Substitutions in a nanobody against a bacterial toxin

The target is the toxin component of a bacterial toxin-antitoxin system: MEFVFDPLKSDSSLAKHGIDFLAAQQLWNDSELLELPARTTGEPRSLVIGRIGLKHWSAVITYRDQSIRLISVRRSRPEEVELYEQF

The starting binder is a nanobody, numbered sequentially along its chain: QVQLVESGGGLVQAGGTLKLSCAASGSISSMTRMAWYRQAPGKQRELVASIYRGGVTLYADSVKGRFTISKDNAENTLYLRMNSLKPEDTAVYYCKAIYNSWVEREIYWGQGTQVTVSS

Backbone model:
């Protein structure tokens, strides 16, 4: 699986949220990863919700040329965790 | 309700090739992702490969470079081409399909197909 991302956004995410986009790729090791359509103009985006260790993370992604583009990553909100665990 | 039926398993010598198919009774183009899992005797079921909405693929480390997952939306069929087979690949192989929306998750499993790799 190949990922692409803006390195400056990855660095900002590490500083702000405690995870960079390299580490966030571990979300795709979660067999229960939840992928939901997100509303966008232009390219469709998805919200993915999953676990890395004991923490839940939410990422906005899009698919480009057989790669996943990571757009943003943050800790999951309580309602997102509830949705993930309900399923 | 989608039904999944696997085929293409069998007995093959080490180093050989097999192509598994998973025929779906309905459209697979709307699935959030599809995957192949396998279960060897006495072991837990493990992920082999996944294919995501954009055609992006993920492989278990043990099969990278040897296995290829693909799908044909027009035929409603998921495939697994397995090259350079090893005795350690011996397992029942299962097809899985997942549909996610904001209101529900639907998970479908096939009944499995046996792959046996002799040394």
């Amino acid at each position: 699986m190949e990922f692409v991302f803006d390195p400056l956004k990855s660095d900002s995410s590490l500083a702000k949220h405690g995870i960079d986009f390299l580490a966030a790729q571990q979300l795709w090791n979660d067999s229960e990863l939840l992928e939901l359509p997100a509303r966008t103009t232009g390219e469709p985006r998805s919200l993915v919700i999953g676990r890395i260790g004991l923490k839940h993370w939410s990422a906005v992604i899009t698919y480009r040329d057989q790669s996943i583009r990571l757009i943003s990553v943050r800790r999951s909100r309580p309602e997102e965790v509830e949705l993930y665990e309900q399923f | 309700q989608v039904q999944l039926v696997e085929s293409g398993g069998g007995l093959v010598q080490a180093g050989g090739t097999l192509k598994l198919s998973c025929a779906a009774s309905g459209s697979i183009s709307s699935m959030t992702r599809m995957a192949w899992y396998r279960q060897a005797p006495g072991k837990q079921r493990e992920l082999v490969a996944s294919i995501y909405r954009g055609g992006v693929t993920l492989y278990a480390d043990s099969v990278k470079g040897r296995f290829t997952i693909s799908k044909d939306n027009a035929e409603n069929t998921l495939y697994l081409r397995m090259n350079s087979l090893k005795p350690e690949d011996t397992a029942v192989y299962y097809c899985k399909a997942i549909y996610n929306s904001w209101v529900e998750r639907e998970i479908y499993w096939g009944q499995g197909t046996q792959v046996t790799v002799s040394s």

All structures and changes in binding described here are computed predictions, not measurements.

The first candidate changes N to T at position 100, in the binder's CDR3, and the predicted effect on affinity is detrimental. N100 lies against target L34 and hydrogen bonds to the backbone of E35, on the same strand. Threonine touches target L34 and L36 but makes no such bond, perhaps because its polar group has less reach. Binder T32 also loses its contact with target E35, and binder R105 its bond to the backbone of target E32. The starting design remains the running best.

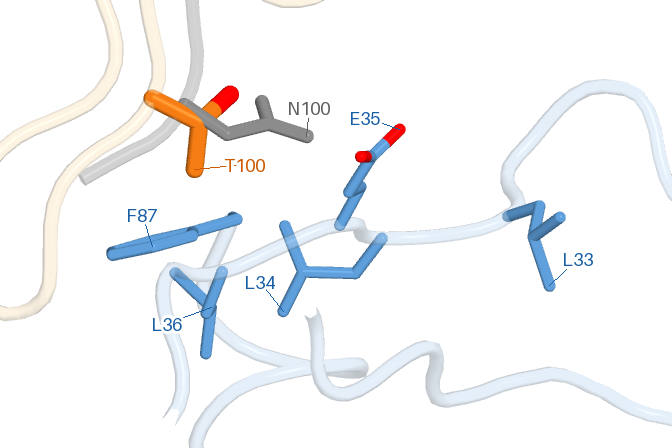
N to T at position 100 near target L34, E35 and L36, with the old side chain gray, the new one orange and the target's residues blue. These views use one predicted model apiece and draw its polar contacts as dashes; the text goes by what most predictions agree on, which may be fewer bonds.

With R to W at position 105, in CDR3, predicted affinity sinks far below the running best. R105 forms a salt bridge with target E32, hydrogen bonds to its backbone and rests against target F87. Tryptophan cannot supply that charge pairing, which may be why the variant has no reliable placement on the target.

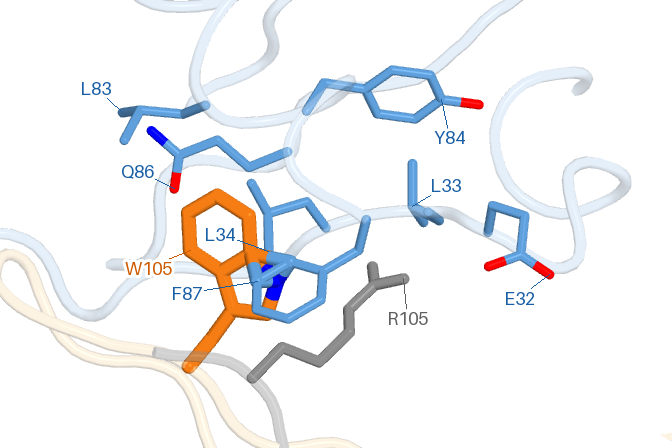
R to W at position 105, with target E32, L33, L34 and F87.

With T to I at position 57, in CDR2, the binder is expected to bind less tightly. Both residues only graze target M1. The substitution trades a hydroxyl for more hydrocarbon, but the contacts do not explain the loss.

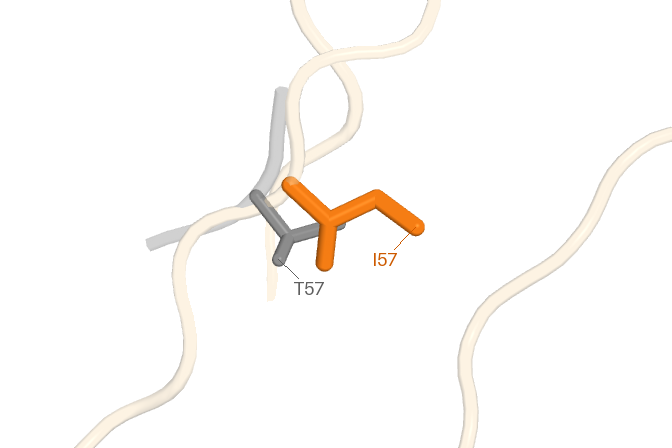
T to I at position 57, with no target residue near enough to be drawn.

Were the binder to take on L to K at position 58, in CDR2, the predicted result would be an improvement in binding. Leucine contacts only target M1. Lysine keeps that contact and adds hydrogen bonds to a target helix, at N29 and the backbone of W28. Its long carbon chain and terminal amine seem to suit a spot where a nonpolar residue adjoins polar groups. Although binder R105 loses its bond to the backbone of target E32, this candidate becomes the running best and K58 is carried forward.

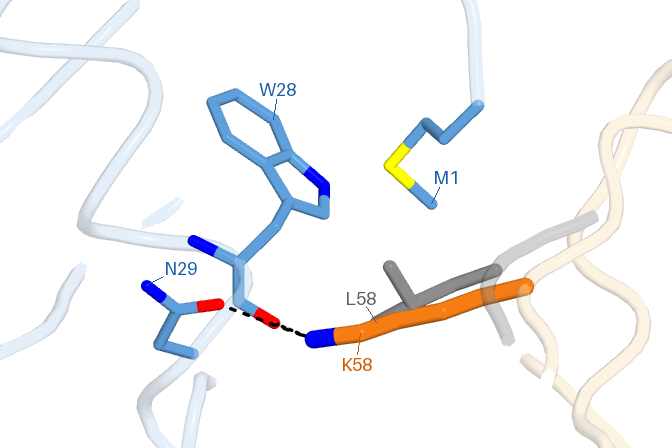
L to K at position 58, with target M1, W28 and N29.

For R to S at position 53 together with V to I at position 56, both in CDR2, the predicted change in binding is a large decrease. S53 gives up arginine's contact with target Y63 and hydrogen bonds to target E35, while I56 meets the same target residues as valine: M1, Y63, Q66, S67 and I68. Nearby, binder T32 parts from target E35 and binder Y52 from target Y63. These disturbances may outweigh the new bond, but this candidate cannot separate the effects of the two substitutions. Neither is kept.

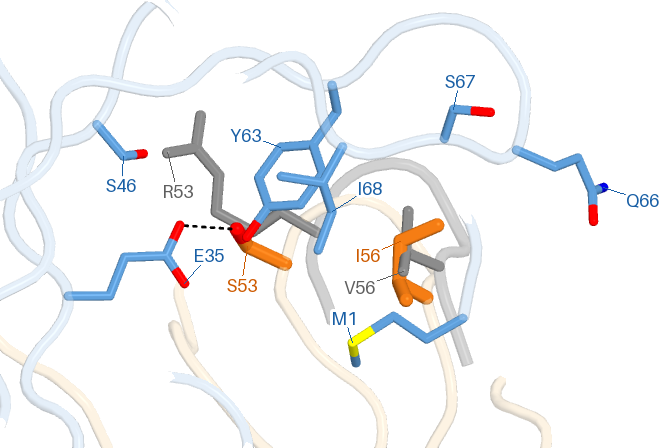
R to S at position 53 and V to I at position 56, with target M1, E35, Y63 and I68.

The computed effect on affinity of Y to K at position 52, in CDR2, is strongly detrimental. The tyrosine ring sits against target M1, W28 and Y63, a largely hydrophobic and aromatic patch. With lysine, the bound arrangement becomes uncertain. A flexible, charged side chain is probably a poor replacement for a flat ring on this surface.

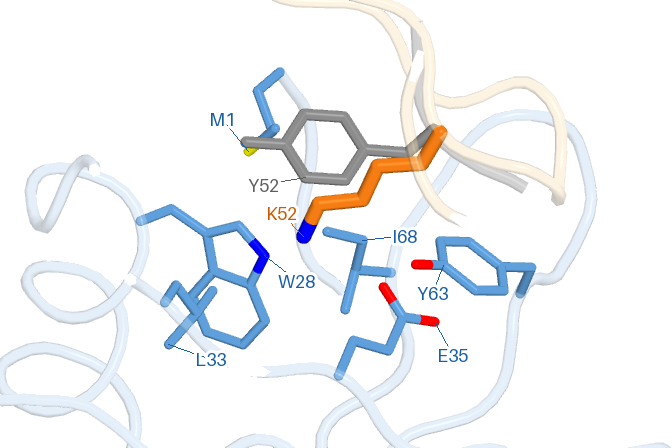
Y to K at position 52, laid onto the earlier design's pose, with target M1, W28 and Y63.

The variant with W to V at position 102, in CDR3, has a predicted affinity far below the running best. Tryptophan lies against L36 and P37 of the target strand, whereas valine only brushes target L36, L83 and F87. Binder T32 and R53 pick up contacts with target P37 without making up the difference. Hydrophobic character alone appears insufficient here, and the breadth of the indole ring likely matters.

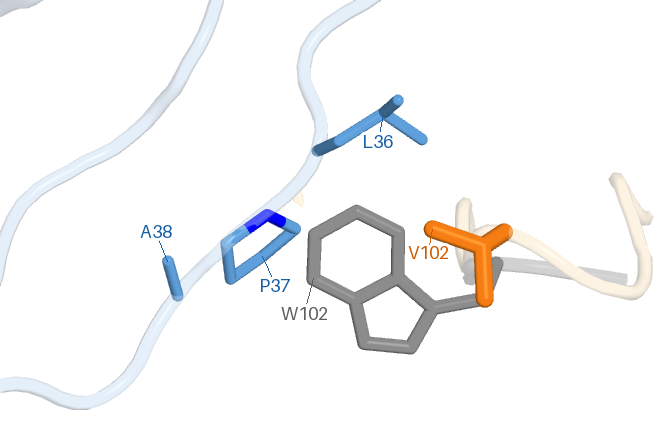
W to V at position 102, with target L36, P37 and A38.

With R to A at position 33, in CDR1, the binder is expected to bind much less tightly. R33 reaches a target loop and hydrogen bonds to the backbone at S31 and L33. Alanine's methyl group has neither the length nor the donors for this, a plausible reason why the variant cannot be placed on the target with any certainty.

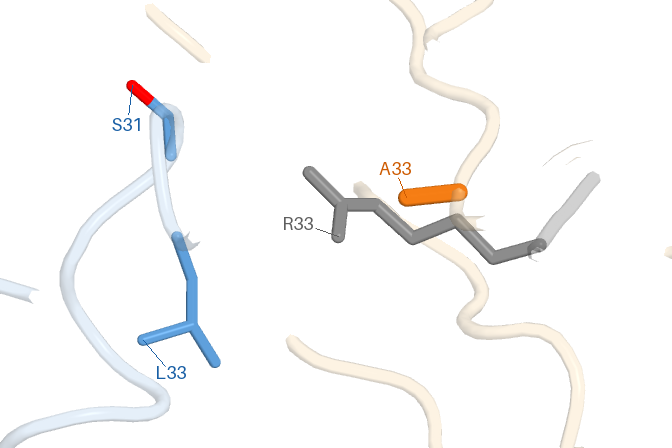
R to A at position 33, with target S31 and L33.

Changing S to E at position 101, in CDR3, would bring a large predicted loss of binding. Serine makes only glancing contact with target L36 and F87, yet the glutamate variant has no dependable bound structure. The larger, charged side chain might disturb the loop between binder N100 and W102, though serine's sparse contacts do not establish a cause.

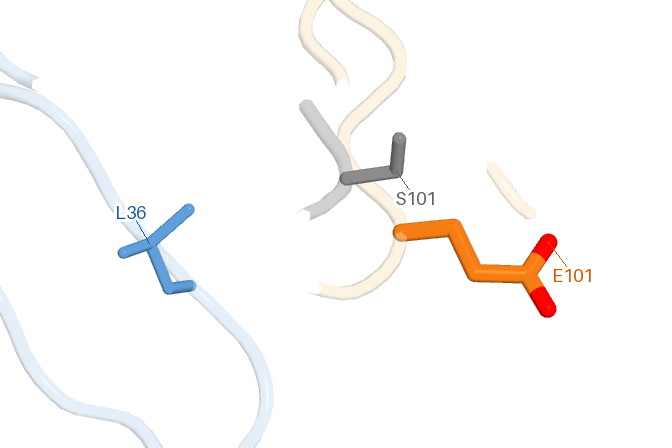
S to E at position 101, with target L36.

For V to Y at position 56, the modelled change in binding is a decrease. Valine nestles among target M1, Y63, Q66, S67 and I68. Tyrosine retains only I68 of these and extends to target F3 and W28. Binder K58 gains packing against target W28, but binder Y52 and K58 both lose target M1, and binder R53 loses target Y63. The ring seems too large to occupy valine's place without unsettling its neighbours.

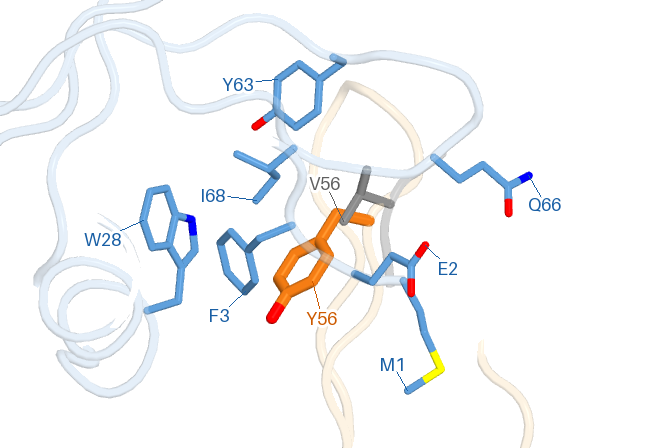
V to Y at position 56, with target M1, F3, W28, Y63 and I68.

The predicted effect on affinity of R to Y at position 33 is severely detrimental. Where arginine bonds to the backbone of target S31 and L33, tyrosine yields no trustworthy picture of the complex. Bulk and a hydroxyl apparently cannot stand in for a flexible side chain tipped with several hydrogen bond donors.

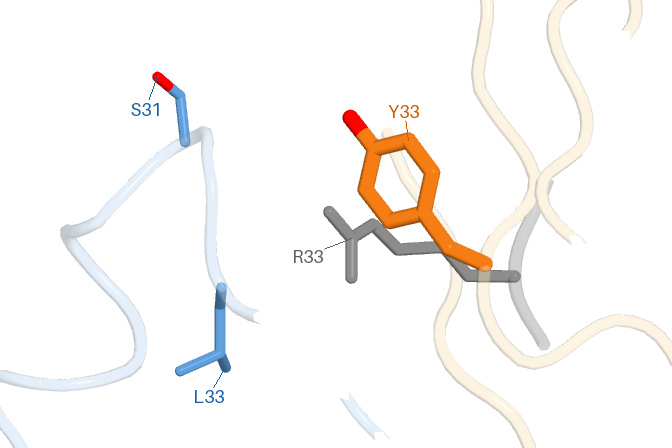
R to Y at position 33, with target S31 and L33.

With R to G at position 53, predicted affinity rises above the running best. Arginine leans on target Y63, while glycine hardly reaches it and adds no new contact, so the contacts do not account for the gain. Glycine may relieve crowding or allow CDR2 a more comfortable backbone shape. The running best now carries G53 and K58.

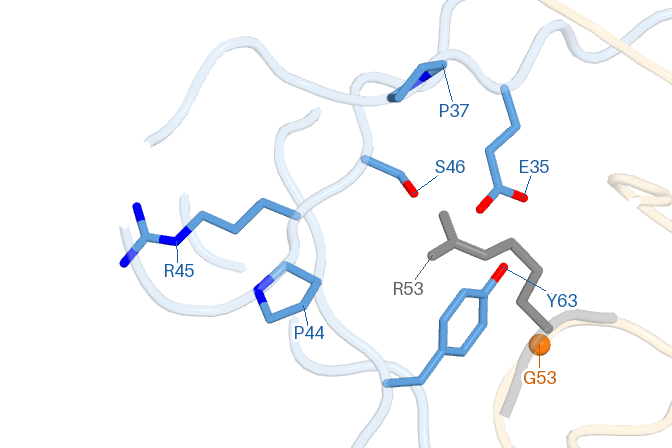
R to G at position 53, with target E35, P37, S46 and Y63.

With Y to F at position 52, the binder is expected to bind less tightly. Phenylalanine meets target M1, W28 and Y63 just as tyrosine does, leaving no lost contact to explain the result. Since only the hydroxyl is removed, its polarity or slight extra size presumably contributes something that a bare phenyl ring lacks.

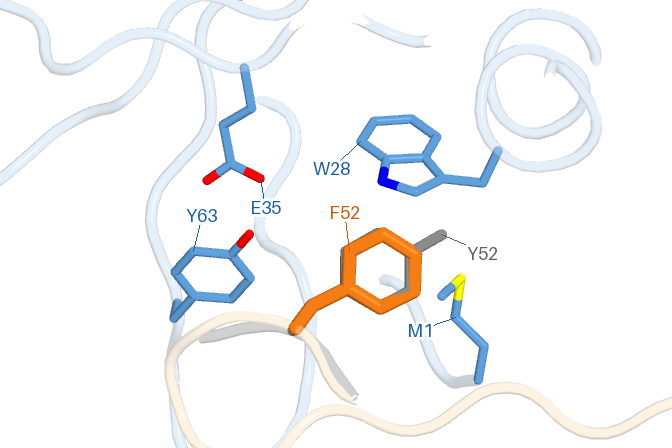
Y to F at position 52, with target M1, W28, E35 and Y63.

Were the binder to take on both Y to W at position 52 and N to D at position 100, the predicted result would be improved binding. The larger ring of W52 keeps target M1, W28 and Y63 and also reaches target L33. D100 preserves asparagine's contact with target L34 and its bond to the backbone of target E35. Elsewhere, binder T57 gains a backbone-to-backbone hydrogen bond with target M1, and binder R105 now bonds to the backbone of target L33 and rests against L34. The interface appears to fit more closely, though neither substitution can be credited alone. Both join G53 and K58 in the running best.

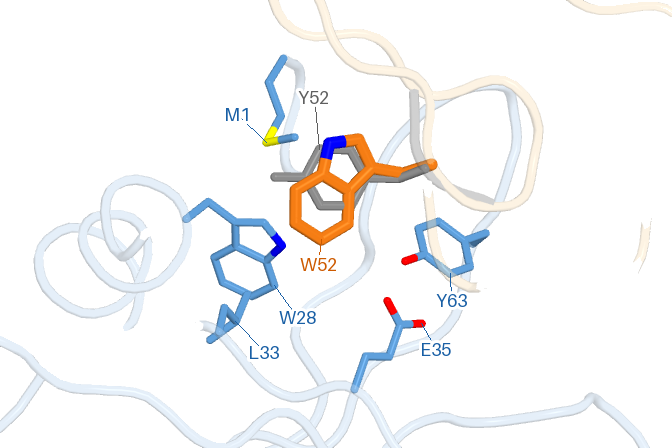
Y to W at position 52, with target M1, W28, L33 and Y63.

For V to A at position 103, in CDR3, essentially no change in binding is predicted. Either side chain merely skims target F87, suggesting that valine's extra methyl groups do little at the interface. The running best keeps V103.

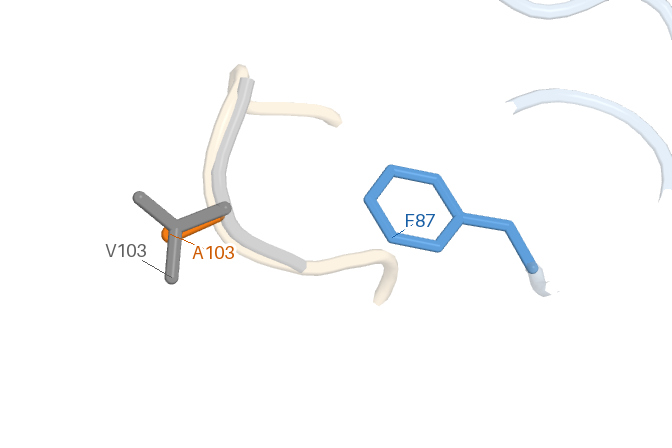
V to A at position 103, with target F87.

The expected effect on affinity of R to I at position 33 is strongly detrimental. Isoleucine's branched hydrocarbon side chain cannot reproduce arginine's hydrogen bonds to the backbone of target S31 and L33, and how the variant would sit is unclear. Together with the alanine and tyrosine results, this points to a need for both reach and hydrogen bond donors.

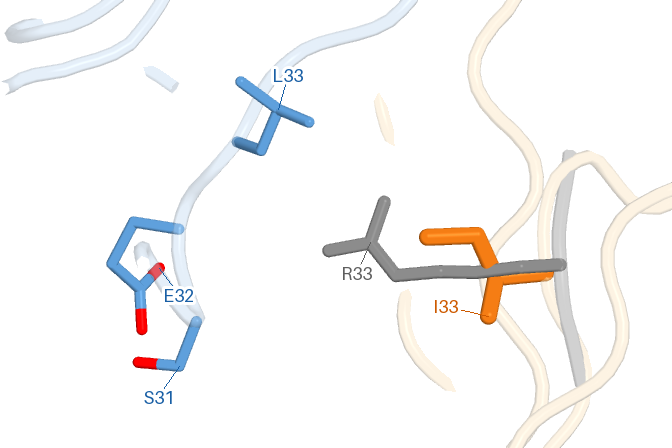
R to I at position 33, laid onto the earlier design's pose, with target S31, E32 and L33.

With V to I at position 56, this time on its own, predicted affinity falls below the running best. Isoleucine retains valine's contacts with target M1, Y63, Q66, S67 and I68, but binder W52 loses target Y63. Every enlargement tried at position 56 costs the ring at position 52 a contact, which suggests there is little room for even one more carbon.

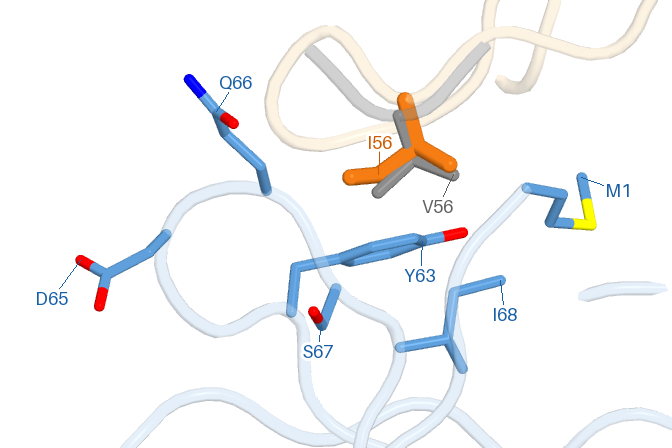
V to I at position 56, with target M1, Y63, Q66, S67 and I68.

With G to Y at position 53, the binder is expected to bind less tightly. Tyrosine settles against target P37 and Y63, where glycine makes almost no contact. However, binder T32 shifts from target E35 to P37, binder W52 loses target Y63, and the backbone bond between binder T57 and target M1 disappears. Filling this space seems to cost the neighbours more than the new ring gains.

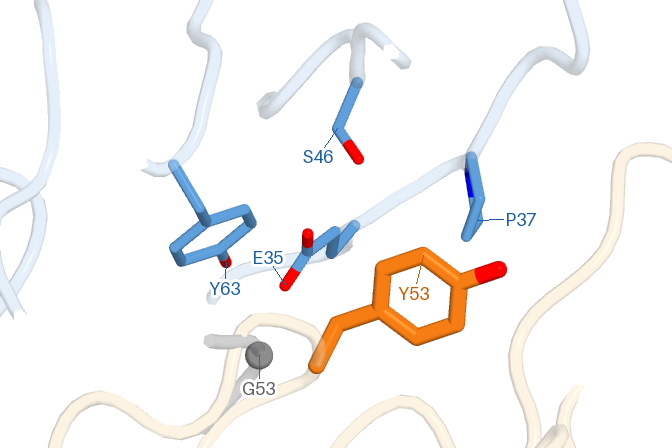
G to Y at position 53, with target E35, P37, S46 and Y63.

Combining T to I at position 32, in CDR1, with D to S at position 100 would result in a large predicted loss of binding. I32 keeps threonine's contact with target E35. The shorter S100 only skirts the target strand from L34 to P37 and lacks aspartate's bond to the E35 backbone. Binder R33 also loses its bond to the backbone of target S31, and binder R105 its bond to that of target L33. The missing hydrogen bonds are a likely cause, but the share due to each substitution is unknown, and neither is kept.

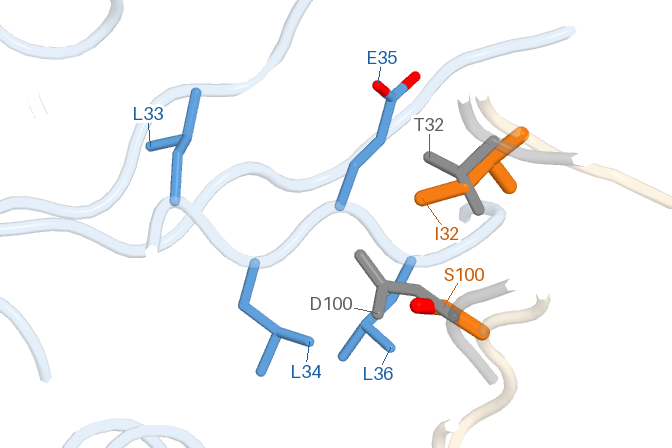
T to I at position 32 and D to S at position 100, with target L33, L34, E35 and L36.

The best design overall carries Y to W at position 52, R to G at position 53, L to K at position 58 and N to D at position 100. It is predicted to bind far better than the starting nanobody, and its interface is modelled with confidence.

Its sequence is: QVQLVESGGGLVQAGGTLKLSCAASGSISSMTRMAWYRQAPGKQRELVASIWGGGVTKYADSVKGRFTISKDNAENTLYLRMNSLKPEDTAVYYCKAIYDSWVEREIYWGQGTQVTVSS

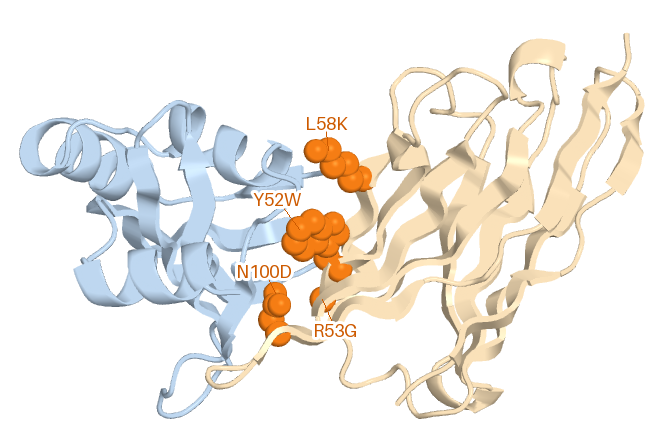
The whole final complex, with the target pale blue, the binder pale orange and the side chains that differ from the start as orange spheres.

Against this target, the predictions favor a binder that hydrogen bonds to the target backbone between S31 and P37. Binder R33 serves target S31 and L33, while binder R105 bonds to target E32 and L33 and pairs with the charge of E32. Both positions appear to need arginine. Position 100 is best served by aspartate or asparagine, which keep the bond to target E35. Position 102 favors the broad ring of tryptophan, which in the final design covers target L36, P37, L47 and L83 and bonds to the backbone of P37.

In CDR2, the predictions favor a large aromatic residue with a polar group, tryptophan or tyrosine, at position 52, facing target M1, W28 and Y63. Around it they favor glycine at 53, a compact valine at 56, threonine at 57, and lysine at 58 to reach the target helix at W28 and N29. Binder position 103 tolerates alanine as well as valine. The changes to avoid are replacing R33 or R105, shrinking W102, placing lysine at 52 or glutamate at 101, and adding bulk at 53 or 56, where larger side chains tend to cost their neighbours contacts.